# Fitting a nanobody to a DUF4440 domain

The chemical problem at this site on the DUF4440 domain-containing protein was one of mixed surfaces. A binder had to cover nonpolar side chains on the strands, fit against proline-containing loops with exposed backbone, and accommodate nearby charges of both signs.

Target sequence: MISTTGDEVIDLEEQGWQALSSTPEAARRFYEHILDHTAVMLLPGGLVLDNRTAILDSLSGPPWSAYQLRDPQVLHPTNDTAIVTYEATAHRDDAPTYTALTSSVYVRRTDGWKLTFHQQTPR

Starting nanobody: QWQLVESGGGLVQAGGSLRLSCTASGFTVSDYDMGWYRQTAGNEREWVAFIRTGGSINYADSVKGRFTISRDNAKNTVYLQMNSLKPEDTAVYYCAAQTVSNFVTSWGQGTPVTVSS

The two are predicted to dock like this:
């Protein structure tokens, strides 16, 4: 099952990047809400964050100045599973533009969609 | 195998100065964005100062004009010079390395700083 627009998980990915582009406190608050009990992030430089605490502690840096998400796609392998992919472009003051192909996996829980996997592949 | 070791903390009177050091092993500090953070009991770690791979520097508003971050590549070490210290600066100070994706990759064990009034 493929969905490309209007899907709640696309909105959640946008909210995540908005939070990462606001303050570290906003980022932590968003991910405390959205992370599943078990979650893994695979990030550039060989960084593996394989638990909630590691992920939340990693959000303490200066925020992005601007970002754009392009070409979001959503797959629903089951009614309770969503895979969202997109290209993210972001930059910070005084740094080159960061571009990555990005994927996230959400699982549906009683209180909504929860993020269980996130991976960024830099271009 | 990546390690960061902070040192230089201690007890100091308000208005005084301290210099913190953060020495890395297993990686080269100039290849990463490096930052200083601090944490008080019962609170989350807060960002204090940051030096990017290209050399640009940012400070939190609460420390601007009082703290200076610097890097000594020959010693693989990042410093935080803390001047005009206030009791509000009392915290455990941590050094961290950060990837191009803005995620923090490695933490030190921390060095406590106490500023008495």
């Amino acid at each position: 099952m493929i969905s490309t627009t209007g899907d709640e998980v696309i909105d959640l990915e946008e909210q995540g990047w908005q939070a990462l582009s606001s303050t570290p406190e906003a980022a932590r608050r968003f991910y405390e809400h959205i992370l599943d009990h078990t979650a893994v992030m695979l990030l550039p430089g060989g960084l593996v964050l394989d638990n909630r605490t590691a992920i939340l502690d990693s959000l303490s840096g200066p925020p992005w100045s601007a970002y754009q998400l392009r070409d979001p796609q959503v797959l629903h392998p089951t009614n309770d599973t969503a895979i969202v992919t997109y290209e993210a472009t972001a930059h910070r003051d005084d740094a080159p533009t960061y571009t990555a192909l990005t994927s996230s996996v959400y699982v549906r829980r009683t209180d909504g969609w929860k993020l269980t996997f996130h991976q960024q592949t830099p271009r | 195998q990546w390690q960061l070791v902070e040192s230089g903390g201690g007890l100091v009177q308000a208005g005084g100065s301290l210099r913190l050091s953060c020495t890395a092993s297993g990686f080269t500090v100039s290849d990463y964005d490096m930052g200083w953070y601090r944490q008080t009991a019962g609170n989350e770690r807060e960002w204090v100062a940051f030096i990017r791979t290209g050399g640009s520097i940012n400070y939190a508003d609460s420390v601007k004009g009082r703290f200076t971050i610097s890097r000594d590549n020959a010693k693989n070490t990042v410093y935080l010079q803390m001047n005009s210290l206030k009791p509000e600066d009392t915290a455990v100070y941590y050094c961290a390395a950060q990837t191009v994706s803005n995620f923090v990759t490695s933490w030190g064990q921390g060095t406590p700083v106490t500023v008495s009034s």

All structures and changes in binding were computed, and none was measured experimentally. Numbering is sequential along each chain and follows no antibody scheme. Each step made swaps in the nanobody and was compared with the parent sequence, meaning the best design up to that point.

## CDR3 and a CDR1 neighbour

Step 1 swapped serine 101 to threonine in CDR3, and predicted affinity was about the same. Both residues lay against the target's Pro44 and Tyr98. Thr101 added a backbone hydrogen bond to target Arg92, but the binder's Asn102 left that arginine for target Leu20. These and other small shifts may have cancelled out, and serine stayed.

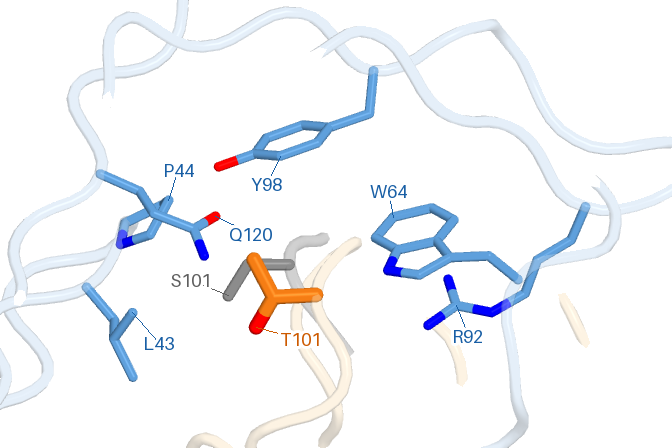
Serine 101 (gray) to threonine (orange), with target residues including Pro44, Arg92 and Tyr98 in blue. Dashes in these pictures mark polar contacts in a single prediction; the text counts only contacts that most of the models share.

Step 2 changed asparagine 102 to tyrosine, which lowered predicted affinity. Asparagine had rested on the target's Trp64 and hydrogen-bonded to its Arg92 and Pro62 backbone. The variant could not be placed reliably, so crowding by the large ring was only a possible cause.

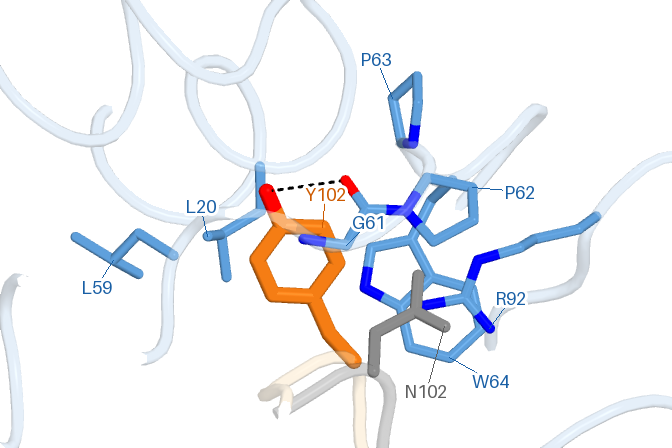
Asparagine 102 to tyrosine, near target Pro62, Trp64 and Arg92.

Step 3 combined aspartate 33 to serine in CDR1 with threonine 105 to lysine in CDR3. Predicted affinity was lower. In the parent sequence, Asp33 formed a salt bridge with target Arg92, and Thr105 touched target Leu47. Losing the salt bridge may have hurt, but no dependable complex emerged, and neither swap was tested alone.

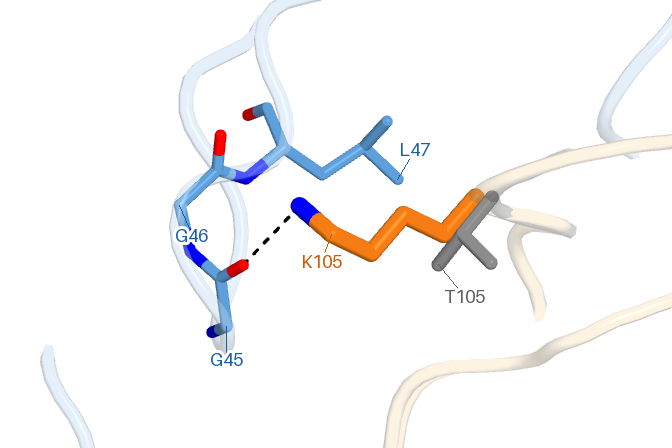
Threonine 105 to lysine, beside target Gly45, Gly46 and Leu47.

Step 4, asparagine 102 to isoleucine, left predicted affinity essentially unchanged and was not kept. Isoleucine gave up the hydrogen bonds and packed against the target's Leu20, Trp64 and Arg92. Taken with the tyrosine result, this suggested that size mattered more here than polarity.

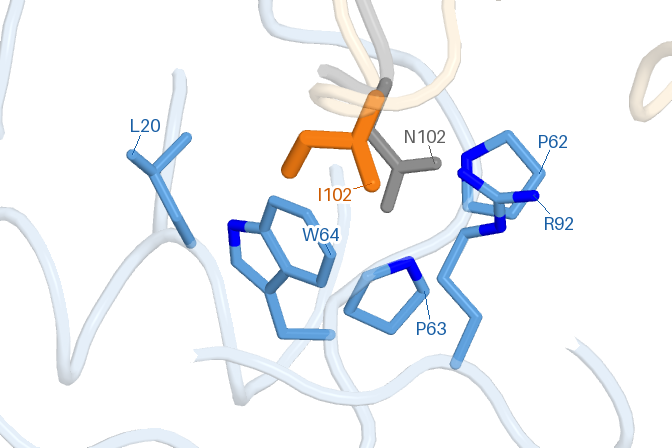
Asparagine 102 to isoleucine, among target Leu20, Trp64 and Arg92.

With valine 104 to histidine in step 5, predicted affinity fell. Valine had sat against target Ser58, and their backbones shared a hydrogen bond. Such a close approach may have left little room for a ring, although the variant's placement was too uncertain to show this.

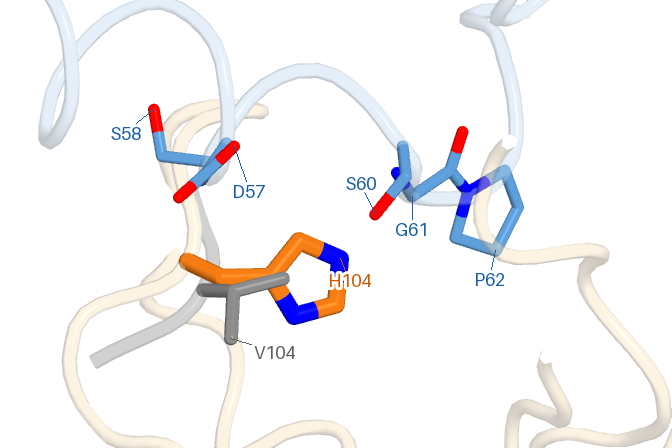
Valine 104 to histidine, near target Asp57, Ser58 and Ser60.

Step 6 paired glutamine 98 to asparagine with threonine 105 to arginine, both in CDR3. Predicted affinity was higher, and both entered the parent sequence. Gln98 had only grazed the target's Gly61 and Pro62, whereas the shorter asparagine settled against the proline. Arg105 traded packing on target Leu47 for a hydrogen bond to the target's Gly45 backbone. Either swap could have supplied the gain, which came despite binder Trp47 losing contact with target Pro62.

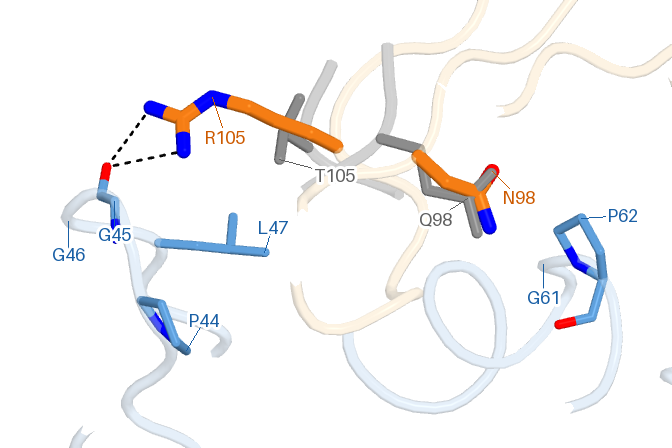
Glutamine 98 to asparagine and threonine 105 to arginine, with target Gly45, Leu47 and Pro62.

Step 7 took arginine 105 to tyrosine, and predicted affinity was far lower. A rigid ring may have been unable to reach the target's Gly45 backbone as the flexible arginine had. With no trustworthy structure for the variant, the size of the loss went unexplained.

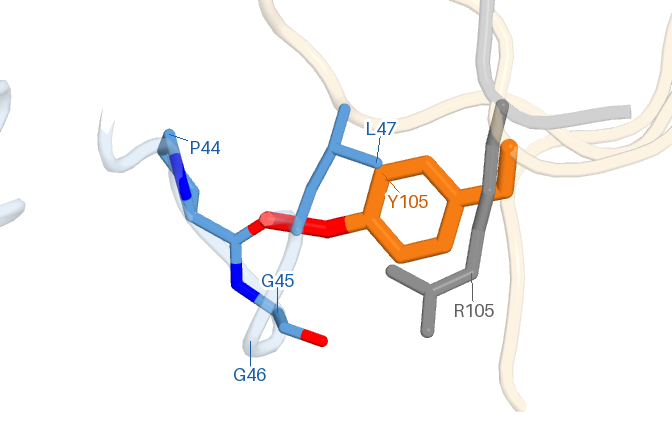
Arginine 105 to tyrosine, beside target Pro44, Gly45 and Leu47.

## Around the target's Pro62

Step 8 swapped phenylalanine 50 to leucine in CDR2 and gave lower predicted affinity. The aromatic ring had spanned the target's Pro24, Gly61 and Pro62, while leucine only skimmed Pro62 and Arg92. The binder shifted and made new contacts, but these apparently did not replace a flat aromatic face against proline.

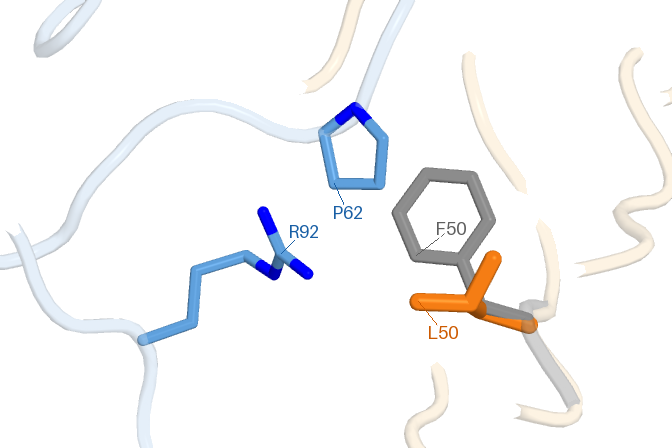
Phenylalanine 50 to leucine near target Pro62 and Arg92, with the old binder overlaid on the new pose.

In step 9, asparagine 98 to threonine raised predicted affinity and was carried forward. Both side chains leaned on target Pro62, so the contacts alone did not explain the gain. Threonine's methyl group may have suited the nonpolar ring better than an amide did.

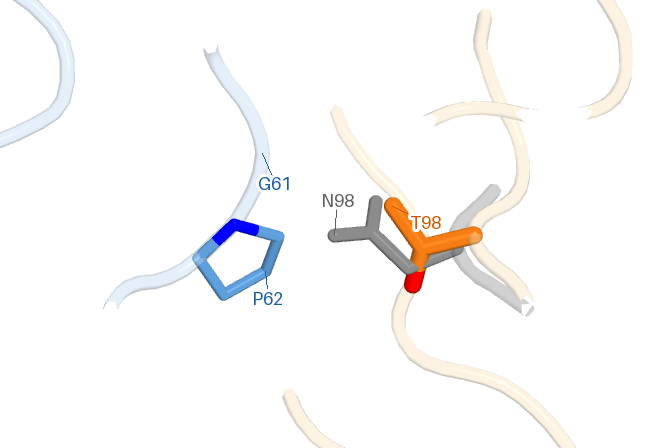
Asparagine 98 to threonine, against target Gly61 and Pro62.

## CDR2 and the target's acidic loop

Step 10, threonine 53 to serine, made no appreciable difference to predicted affinity. Threonine had brushed target Asp94, and serine was similarly peripheral at target Ala95. A new backbone hydrogen bond from binder Ser56 to target Asp94 brought no evident benefit, so threonine remained.

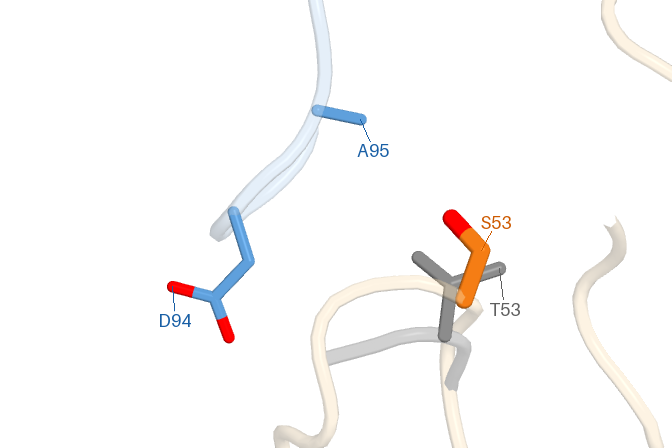
Threonine 53 to serine, near target Asp94 and Ala95.

Step 11 changed serine 56 to lysine. Predicted affinity was higher, and lysine joined the parent sequence. Serine had scarcely reached the target's Asp93 and Asp94, but the longer, positively charged lysine formed a salt bridge with Asp93, a likely source of the gain. Elsewhere, binder Glu44 gained a salt bridge with target Arg29, and binder Arg52 met target Pro62.

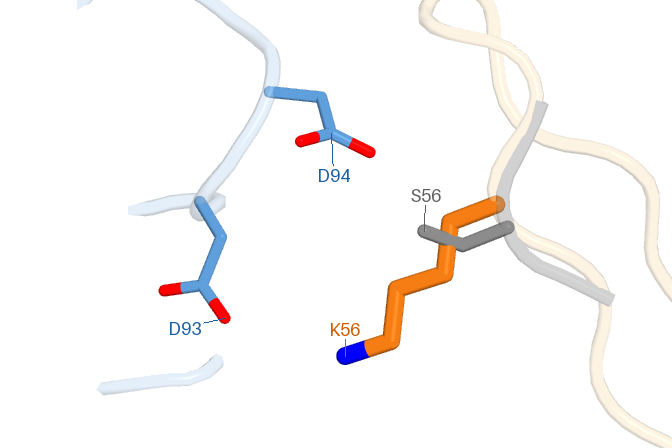
Serine 56 to lysine, with target Asp93 and Asp94.

## Across the three CDRs

Step 12 swapped aspartate 33 to tyrosine, and predicted affinity dropped sharply. In this parent sequence, Asp33 lay against target Pro62, without its earlier salt bridge. Tyrosine kept that contact and added target Arg92, but the binder's Glu44, Phe50 and Arg52 lost their respective contacts with target Arg29, Pro24 and Pro62. The extra bulk probably disturbed the surrounding fit.

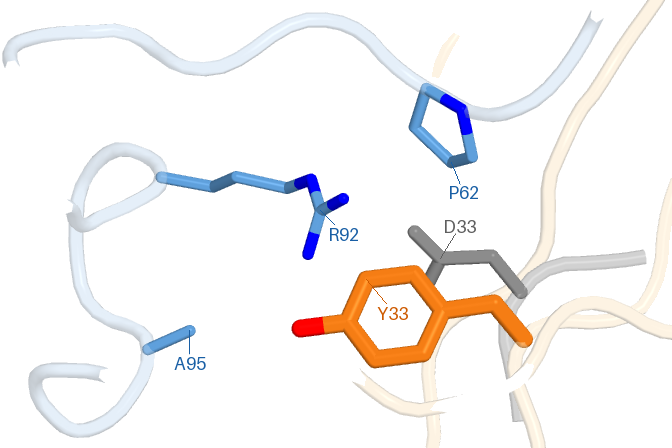
Aspartate 33 to tyrosine, near target Pro62, Arg92 and Ala95.

Step 13 repeated phenylalanine 50 to leucine in the updated parent sequence, where predicted affinity was far lower. Leucine held on to target Pro62 but not Pro24 or Gly61. Binder Trp47 also left target Pro24, the salt bridge to target Arg29 disappeared, and binder Arg52 approached the like charge of target Arg92. Again, the smaller side chain seemed unable to cover the patch.

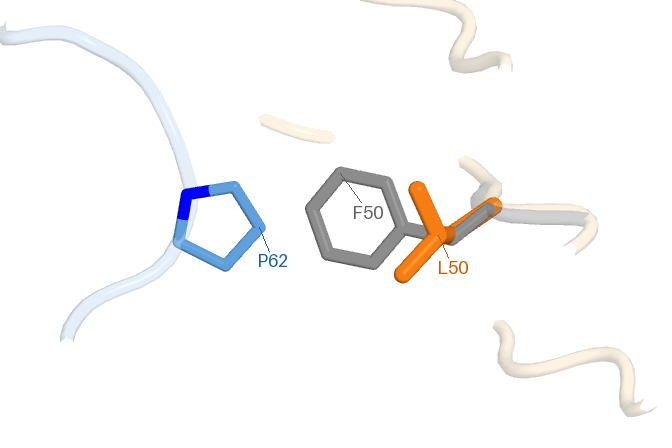
Phenylalanine 50 to leucine at target Pro62, with the old binder overlaid on the new pose.

After threonine 53 to asparagine in step 14, predicted affinity was lower. Threonine had only just reached target Asp94 and Ala95, and asparagine grazed only the latter, so local contacts explained little. Loss of the salt bridge between binder Glu44 and target Arg29 may have contributed.

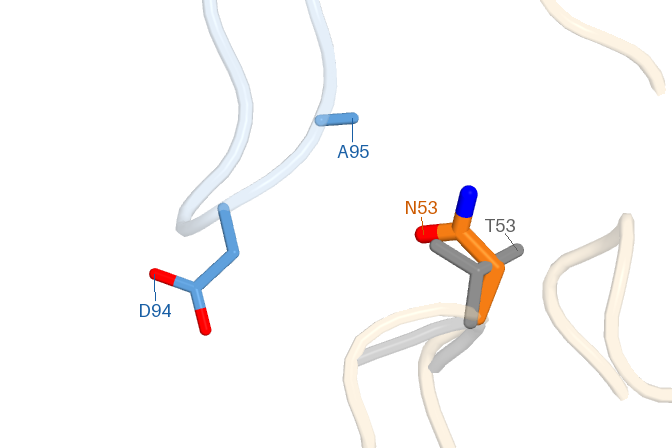
Threonine 53 to asparagine, near target Asp94 and Ala95.

Step 15, phenylalanine 50 to tyrosine, gave much lower predicted affinity. Tyrosine hydrogen-bonded to the target backbone at Ser60 and Gly61, yet both it and binder Trp47 lost touch with target Pro24. The salt bridge to target Arg29 went too, as did binder Val100's backbone hydrogen bond to target Arg92. Accommodating the hydroxyl apparently cost more than its bonds returned.

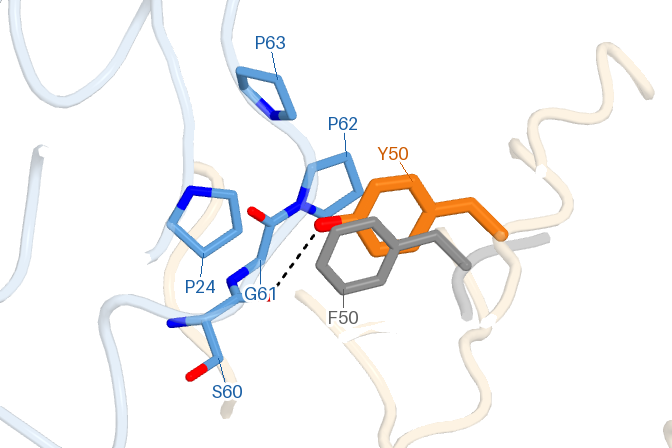
Phenylalanine 50 to tyrosine, with target Pro24, Ser60, Gly61 and Pro62.

Step 16 changed valine 104 to threonine, and predicted affinity was far lower. Valine had packed against target Ser58 while its backbone hydrogen-bonded to the same residue. Threonine has nearly the same shape, which pointed to polarity as the problem, though the variant yielded no reliable complex in which to check this.

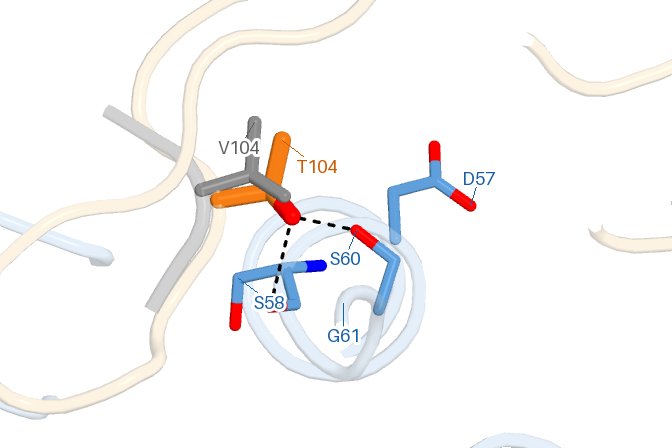
Valine 104 to threonine, near target Asp57, Ser58 and Ser60.

## The whole interface

The best design overall came from step 11, with far higher predicted affinity than the start. Its net swaps were serine 56 to lysine, glutamine 98 to threonine and threonine 105 to arginine, and its interface was modelled with confidence.

Final nanobody: QWQLVESGGGLVQAGGSLRLSCTASGFTVSDYDMGWYRQTAGNEREWVAFIRTGGKINYADSVKGRFTISRDNAKNTVYLQMNSLKPEDTAVYYCAATTVSNFVRSWGQGTPVTVSS

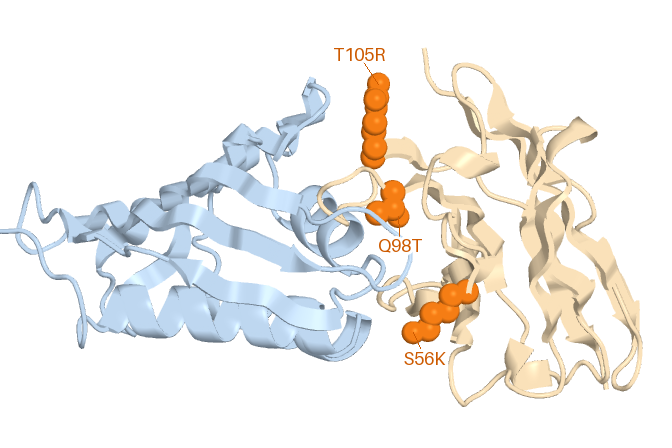
The final complex, with the target pale blue, the binder pale orange and side chains that differ from the start as orange spheres.

In this complex, the binder's Phe103 covered the target's Met41, Leu43, Leu49, Ser58 and Leu59. It looked like a hydrophobic anchor, though no step varied it. Binder Val100 and Ser101 lay against target Pro44 and Tyr98, while framework Glu44 paired with target Arg28 and Arg29.

Around those contacts, the predictions favored a binder with phenylalanine at 50 and a compact threonine at 98 against target Pro62, a nonpolar valine at 104 against target Ser58, and a lysine at 56 reaching target Asp93. They accepted serine or threonine at binder positions 53 and 101, and a medium-sized side chain at 102. Arginine was preferred to tyrosine at 105, although its hydrogen bond to target Gly45 was absent from the final complex and present in several poorer variants.

The predictions disfavored rings at binder positions 33, 102, 104 and 105, leucine at 50, asparagine at 53, and an added hydroxyl at 50 or 104. They also gave no reward for new contacts that came at the expense of packing on the target's prolines.